# Nanobody recognition of a helix-and-strand surface on ParE

The site on ParE, a plasmid stabilization system protein from Cytophagales, posed a problem of mixed chemistry. Hydrophobic side chains lay among acidic ones on its helices, with a strand alongside. Covering such a surface displaces water from both kinds of group, which is favorable for hydrocarbon but costly for any charge left unpaired.

Target sequence: MKTVWTPLGLKSLDKTTNFIEEQWNEDVVDNFLDQLDERIEQLKRNPRIGPTYGQTEFRQLLIHPLVTLYYELKTDYISLTLVWANKKDPDELREELKRM

Starting nanobody sequence: DVQLVESGGGLVQPGGSLRLSCAASGFTFKRYFLGWFRQAPGKEREFIGAIRLVGGSEYYEVSEKGRFTISRDNSKNTLYLQMNSLRPEDTAVYYCAAGEWRGGGLLVDYWGQGTLVTVSS

Predicted starting complex, target first:
Amino acid sequence: MKTVWTPLGLKSLDKTTNFIEEQWNEDVVDNFLDQLDERIEQLKRNPRIGPTYGQTEFRQLLIHPLVTLYYELKTDYISLTLVWANKKDPDELREELKRM
Amino acid sequence: DVQLVESGGGLVQPGGSLRLSCAASGFTFKRYFLGWFRQAPGKEREFIGAIRLVGGSEYYEVSEKGRFTISRDNSKNTLYLQMNSLRPEDTAVYYCAAGEWRGGGLLVDYWGQGTLVTVSS
């Protein structure tokens, strides 16, 4: 099953990699991207691997203990919707997902 | 050296299909995306879509109402643009590009030479 990034997904990925680079370095960013790629391959093989987020259509895939990928199953593809650092405000998370 | 070489352009009738290829080489930066742009005569370059340089087969479609699809062959390091239901307004030079995703868009560091697609009766 193919995966497709949304604009919010790519924007949040950019913000997340920038945050990681600022806190640590580019090598840690590269390791994070390797983990992301591996988890996306698992997601393609098992689209329902992530539990649902509340009563929404979004599902959660933990990429790192501090970073979660929110995604949505569409008819014939997986929408990669939002990359979220787990230390961020849960109310802000709800607002971002509502804008989808 | 980074190299991007497009191919597959040509003359096609309205309603036809065409698949463009971009051979990519010389990249070592994992954060890069490979993407397609086009430029019609007298217009600015228009972003079509992109896919990650490294990793599994990932792509995203552009807002051409599902007529265009981007894909990548990991074994050949080749980016594709499949164009269906072509219209005269799709006539343009199509460019392969590589860069980082910044500020909601592809910040291009490398451009290919372009390949001309002409849609005409």
């Amino acid at each position: 099953m193919k995966t497709v990034w949304t604009p919010l997904g790519l924007k949040s990925l950019d913000k997340t990699t920038n945050f990681i680079e600022e806190q640590w370095n580019e090598d840690v960013v590269d390791n994070f991207l390797d983990q992301l790629d591996e988890r996306i391959e698992q997601l393609k093989r098992n689209p329902r691997i992530g539990p649902t987020y509340g009563q929404t259509e979004f599902r959660q895939l933990l990429i790192h203990p501090l970073v979660t990928l929110y995604y949505e199953l569409k008819t014939d593809y997986i929408s990669l919707t939002l990359v979220w650092a787990n230390k961020k405000d849960p109310d802000e998370l709800r607002e971002e997902l509502k804008r989808m | 050296d980074v190299q991007l070489v497009e191919s597959g352009g040509g003359l096609v009738q309205p309603g036809g299909s065409l698949r463009l290829s971009c051979a990519a080489s010389g990249f070592t930066f994992k954060r890069y995306f490979l993407g397609w742009f086009r430029q019609a005569p007298g217009k600015e370059r228009e972003f079509i879509g992109a896919i990650r340089l490294v990793g599994g087969s990932e792509y995203y479609e552009v807002s051409e109402k599902g007529r265009f699809t981007i894909s990548r062959d990991n074994s050949k390091n080749t980016l594709y643009l499949q164009m269906n239901s072509l219209r005269p307004e799709d006539t343009a030079v199509y460019y392969c590009a590589a860069g980082e995703w910044r500020g909601g868009g592809l910040l291009v560091d490398y451009w290919g030479q372009g390949t001309l697609v002409t849609v005409s009766s």

All structures and outcomes were computed predictions, and no binding was measured. Residues were numbered sequentially along each chain, not by an antibody scheme. Each variant was built from and compared with the reference, the best design up to that point.

## 1. R31T/S57Y/R102N

Provided R31T/S57Y/R102N was present, the binder's hold on the target was predicted to loosen. The mutations removed positive charges from the CDR1 and CDR3 loops and added a ring to CDR2. Neither this variant nor the starting design could be placed reliably on the target, so no contacts explained the difference. The starting design remained the reference.

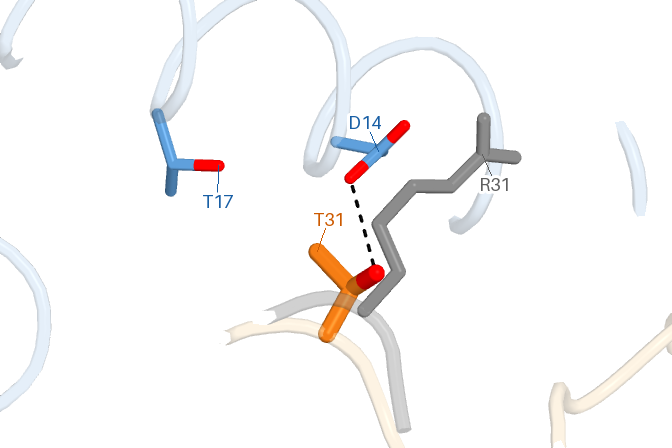
Binder mutation R31T near target D14 and T17, with the old side chain gray, the new one orange and target residues blue. These views use one predicted model apiece and draw its polar contacts as dashes; some don't hold up in repeat predictions, and the text doesn't count them.

## 2. K30R/R52L/L107G

K30R/R52L/L107G was highly favorable for predicted binding, and the variant became the reference. A defined complex emerged, in which binder R30 in CDR1 rested against target D30 and formed a salt bridge with target D34. In CDR2, L52 covered target W5 and L10, a hydrophobic patch that probably suited leucine better than arginine. G107 in CDR3 made no lasting contact. The gain could not be assigned to any one mutation.

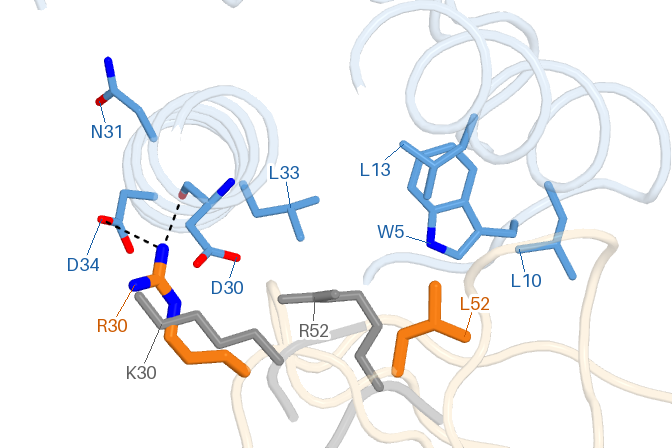
Binder mutations K30R/R52L with target W5, L10, D30 and D34.

## 3. L53H/E58M/G104N

With L53H/E58M/G104N, the modelled hold loosened greatly, and the reference was kept. The variant had no dependable placement. In the reference, binder L53 only grazed target D37, but binder E58 formed a salt bridge with target K2 and paired its backbone with target T3 and W5. The backbone of G104 in CDR3 hydrogen-bonded to target D14. Methionine could not supply the ion pair, and asparagine may have distorted CDR3.

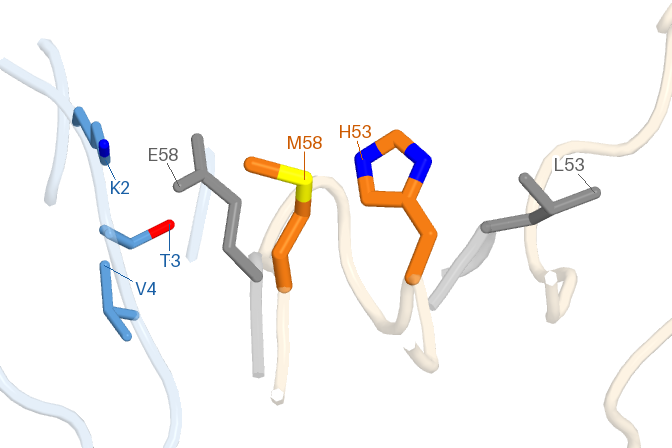
Binder mutations L53H/E58M with target K2, T3 and V4.

## 4. G56N

G56N gave what was predicted to be a better binder than the reference, and it was carried forward. Like the glycine before it, this CDR2 asparagine only brushed target T3 and K44, so local contacts did not explain the gain. Binder R30 newly leaned against target D37, which suggested a small adjustment of the wider interface.

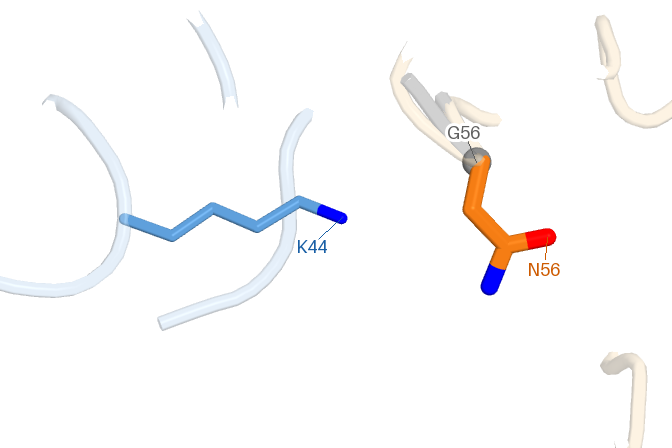
Binder mutation G56N beside target K44.

## 5. V54I/N56D/S57T

In this model, V54I/N56D/S57T appeared to leave the binder far worse at binding, and it was discarded. No clear complex formed. Binder V54 had nestled among target L33, L36 and D37, while binder S57 had hydrogen-bonded to target T3 and lain against target W5. An extra carbon may have crowded either site, and the effect of the new charge at binder position 56 could not be separated from theirs.

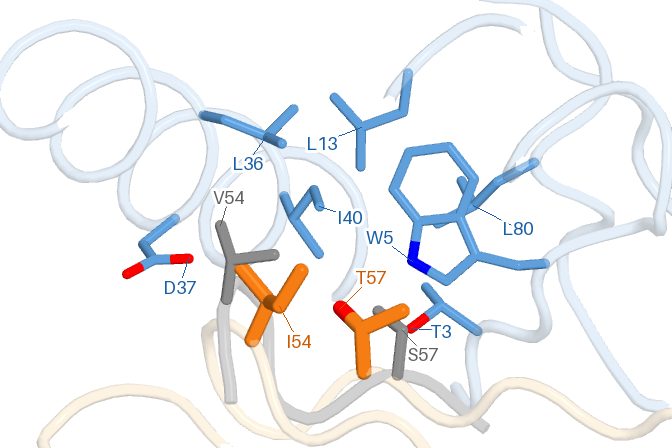
Binder mutations V54I/S57T with target T3, W5, L36 and D37.

## 6. T28S

When the T28S variant was assessed, its predicted binding was on par with that of the reference, which was retained. Neither threonine nor serine at this CDR1 position engaged the target steadily, so the lost methyl group presumably mattered little.

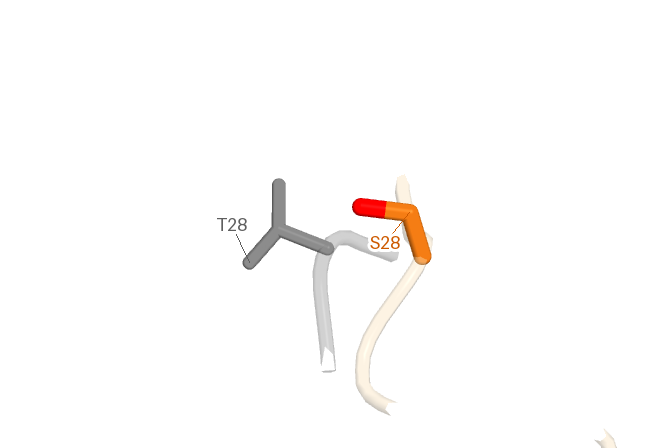
Binder mutation T28S, with no target residue near enough to be drawn.

## 7. R30F/L52W/G55R

Once R30F/L52W/G55R was present, the hold was expected to loosen sharply, and the reference stood. The variant found no settled orientation. Phenylalanine could not reproduce the salt bridges from binder R30 to target D34 and D37, and tryptophan may have overfilled the space beside target W5 and L10. The backbone of binder G55 had hydrogen-bonded to target D37 and K44, a close approach that arginine might have obstructed.

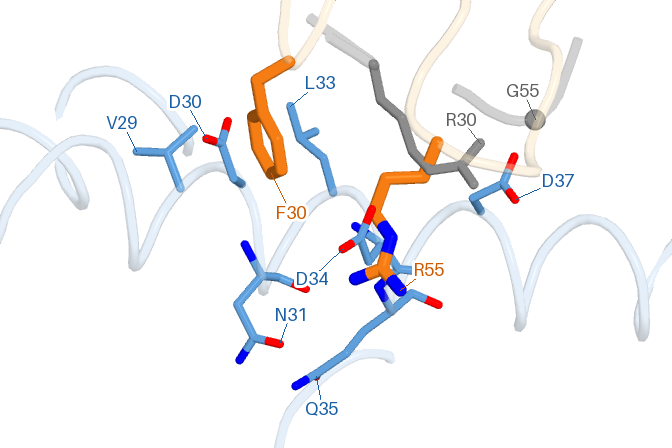
Binder mutations R30F/G55R overlaid on the reference complex, with target D30, L33, D34 and D37.

## 8. W101K

W101K was strongly unfavorable for computed binding and was not kept. The CDR3 tryptophan had spanned target L10, L13 and L33. Lysine retained only the L10 contact and formed a salt bridge with target D14, while binder G104 lost its backbone hydrogen bond to that aspartate. Binder R31 also switched its salt bridge from target E21 to target D30. The new ion pairs apparently could not repay the loss of a broad ring over a leucine cluster.

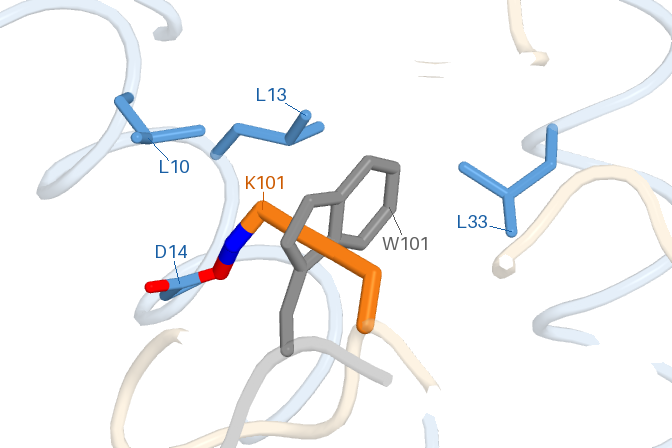
Binder mutation W101K with target L10, L13, D14 and L33.

## 9. R31V/G55L/E58W

With R31V/G55L/E58W, the predicted hold became much weaker, leaving the reference unchanged. The variant's position on the target was unresolved. Binder R31 had hydrogen-bonded to target N18 and paired with target E21, and binder E58 had paired with target K2. Hydrophobic replacements could supply none of these interactions, and leucine may have disturbed the backbone bonds at binder position 55.

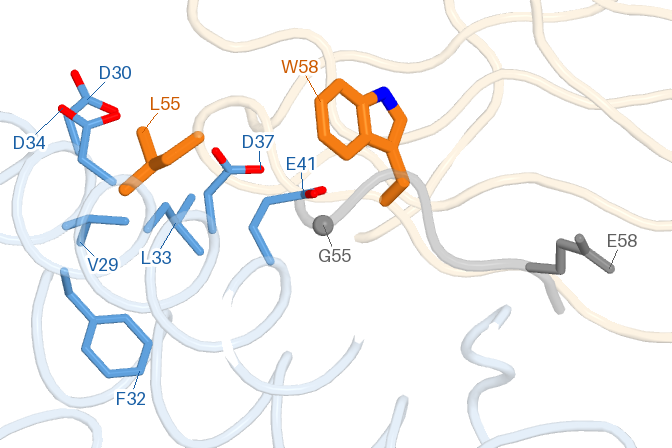
Binder mutations G55L/E58W overlaid on the reference complex, with target L33, D34, D37 and E41.

## 10. R30K/N56D/S57T

R30K/N56D/S57T gave a far poorer predicted binder than the reference and was set aside. Binder R30 had lain along target L33, D34 and D37 and bridged to both aspartates, whereas lysine scarcely reached D37. Binder D56 stayed peripheral. Binder T57 touched target W5 and hydrogen-bonded to its backbone but gave up serine's contacts with target T3, and binder E58 lost its salt bridge to target K2. Modest chemical changes thus seemed to weaken both the helix and strand contacts.

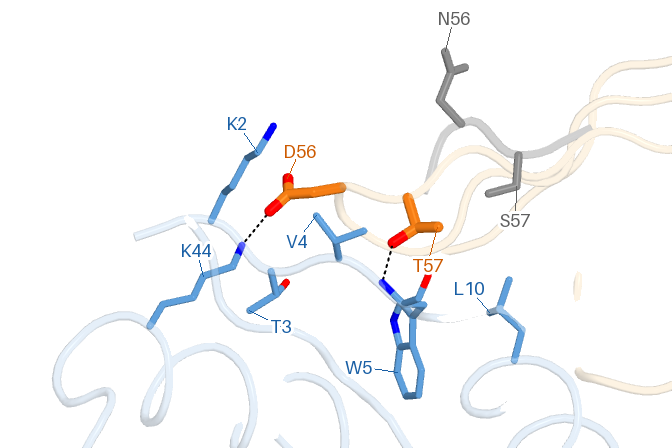
Binder mutations N56D/S57T, with the reference overlaid on the variant complex, near target K2, T3, W5 and K44.

## 11. F29V/S57P/Y59H

In this model, F29V/S57P/Y59H appeared to make binding much worse, so the reference was retained. No reliable arrangement emerged. Binder F29 had made no steady contact, but Y59 in CDR2 had covered target W5, T6, P7 and L10. Histidine offered a smaller, more polar ring. Proline removed the hydroxyl of binder S57 and may have disrupted the neighboring backbone pairing.

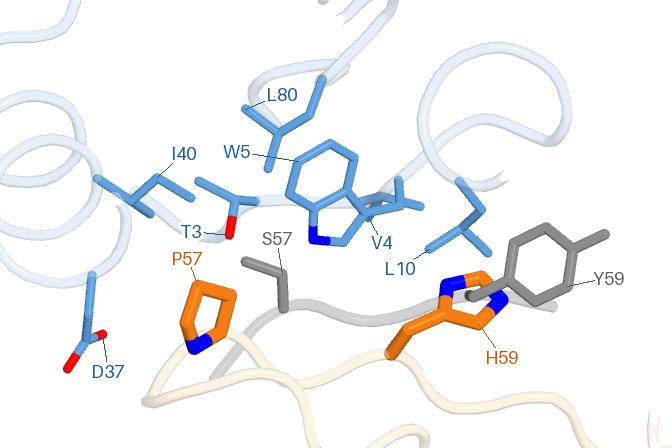
Binder mutations S57P/Y59H with target T3, V4, W5 and L10.

## 12. F29R/V54Y/Y59I

For the F29R/V54Y/Y59I variant, computed binding was far weaker than that of the reference, which again stood. The binder could not be positioned with confidence. Tyrosine was perhaps too large for valine's place against target L33, L36 and D37, and isoleucine lacked the flat face that binder Y59 had presented to the target. The contribution of F29R was unknown.

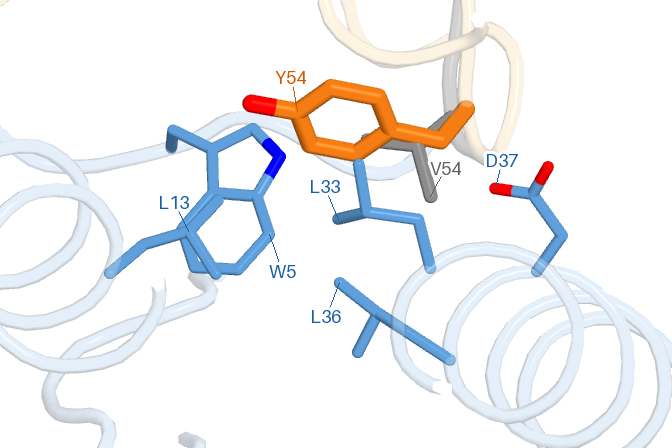
Binder mutation V54Y with target W5, L13, L33, L36 and D37.

## 13. T28S/F29D/Y32D

Provided T28S/F29D/Y32D was present, the hold was predicted to tighten, and this variant became the reference. None of these CDR1 positions contacted the target steadily before or after. Elsewhere, binder R102 gained a hydrogen bond to target T17, while binder R31 left target E21 and now paired with target E26 and D30. Because T28S alone had been neutral, one or both aspartates probably acted indirectly, perhaps by reshaping the loop.

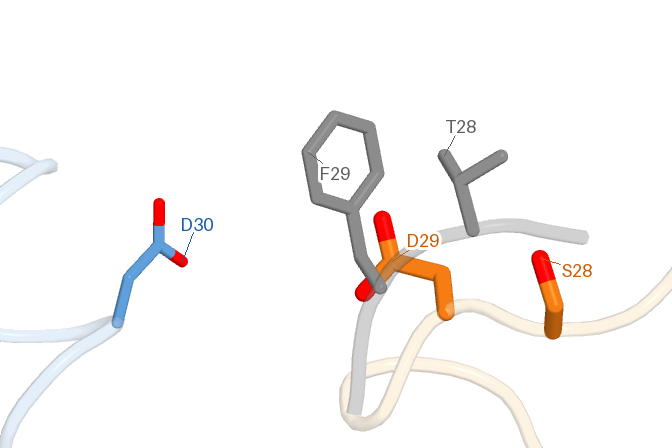
Binder mutations T28S/F29D with target D30.

## 14. V54N/S57T/R102K

V54N/S57T/R102K was very unfavorable for modelled binding and was not adopted. The complex became ill defined. Binder R102 had hydrogen-bonded to target T17 and N18 and formed a salt bridge with target E21, a network that lysine's single amino group was unlikely to sustain. Asparagine also put a polar amide at the largely hydrophobic contact of binder V54, and S57T may again have disturbed the bond to target T3.

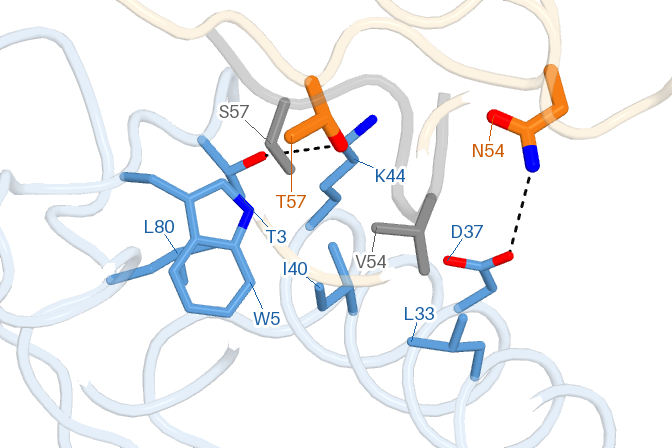
Binder mutations V54N/S57T with target T3, W5, L33 and D37.

## 15. R31L/R102M/G104N

With R31L/R102M/G104N, the computed hold slackened greatly, and the reference stayed. No trustworthy binding geometry remained. Replacing the arginines removed the partners of target E21, E26 and D30, which plausibly spoiled the charge match. Asparagine may also have disfavored the conformation that let binder G104 bond to target D14.

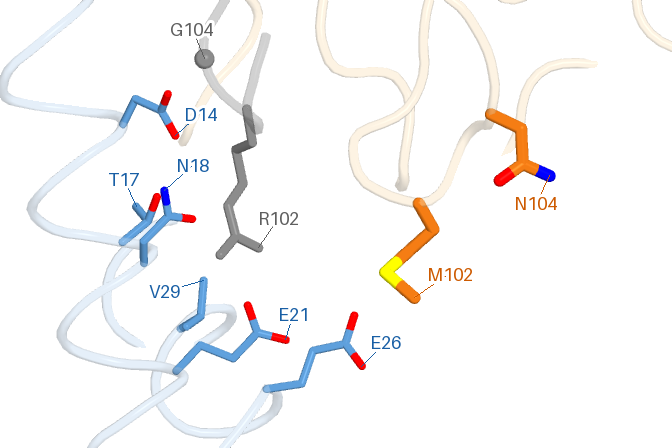
Binder mutations R102M/G104N overlaid on the reference complex, with target D14, T17, N18 and E21.

## 16. R30Y

R30Y gave what was predicted to be a much poorer binder than the reference, and it was dropped. This mutation alone left the binder without a clear position. Arginine had lain against target L33 and D37 while pairing with target D34. Tyrosine offered bulk but no positive charge, which suggested that the ion pair helped to anchor the complex.

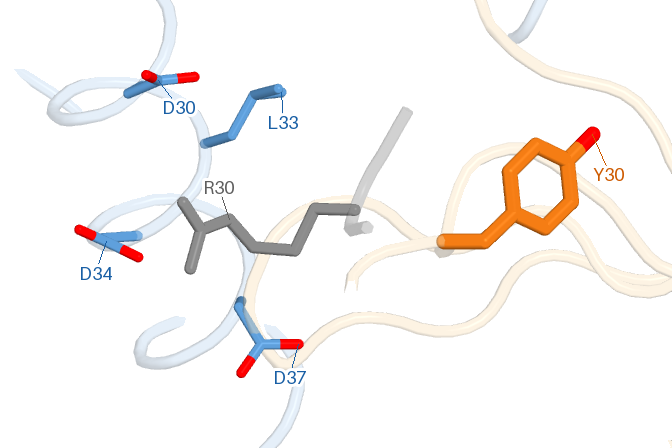
Binder mutation R30Y overlaid on the reference complex, with target D30, L33, D34 and D37.

## The resulting design and the preferences of the site

Variant 13 was the best overall and was predicted to bind far better than the starting design. It carried T28S/F29D/K30R/Y32D/R52L/G56N/L107G, and its interface was modelled with confidence.

Final sequence: DVQLVESGGGLVQPGGSLRLSCAASGFSDRRDFLGWFRQAPGKEREFIGAILLVGNSEYYEVSEKGRFTISRDNSKNTLYLQMNSLRPEDTAVYYCAAGEWRGGGLGVDYWGQGTLVTVSS

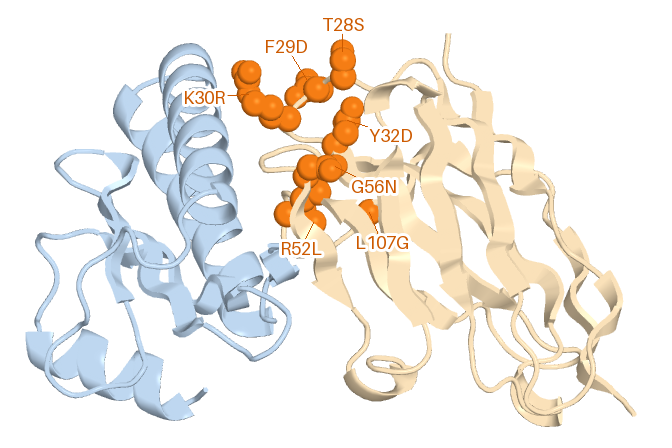
The final complex, with the target pale blue, the binder pale orange and side chains that differ from the start as orange spheres.

The predictions favored a hydrophobic center with closely fitted side chains. Binder W101 covered target L13, T17 and L33, binder L52 and Y59 shared target W5 and L10, and the compact binder V54 met target L33 and L36. Around this center they favored arginines facing the target's acids: R30 with D34, R31 with E26 and D30, and R102 with E21. Along the target strand, they favored a small hydroxyl side chain at binder position 57 and a glutamate at 58, which combined backbone pairing with a salt bridge to target K2. Binder glycines 55, 103 and 104 supplied further backbone hydrogen bonds. Asparagine at binder position 56 and the CDR1 aspartates accompanied gains without making firm contacts.

The clearest changes to avoid were lysine for W101 and tyrosine for R30, since each was tested alone. With less certainty, because the mutations came in groups, the predictions also disfavored added bulk at binder positions 52, 54, 55, 57 and 104, a polar residue at 54, loss of the charge at 58 or the tyrosine at 59, and replacement of the interface arginines, even by lysine at 30 or 102.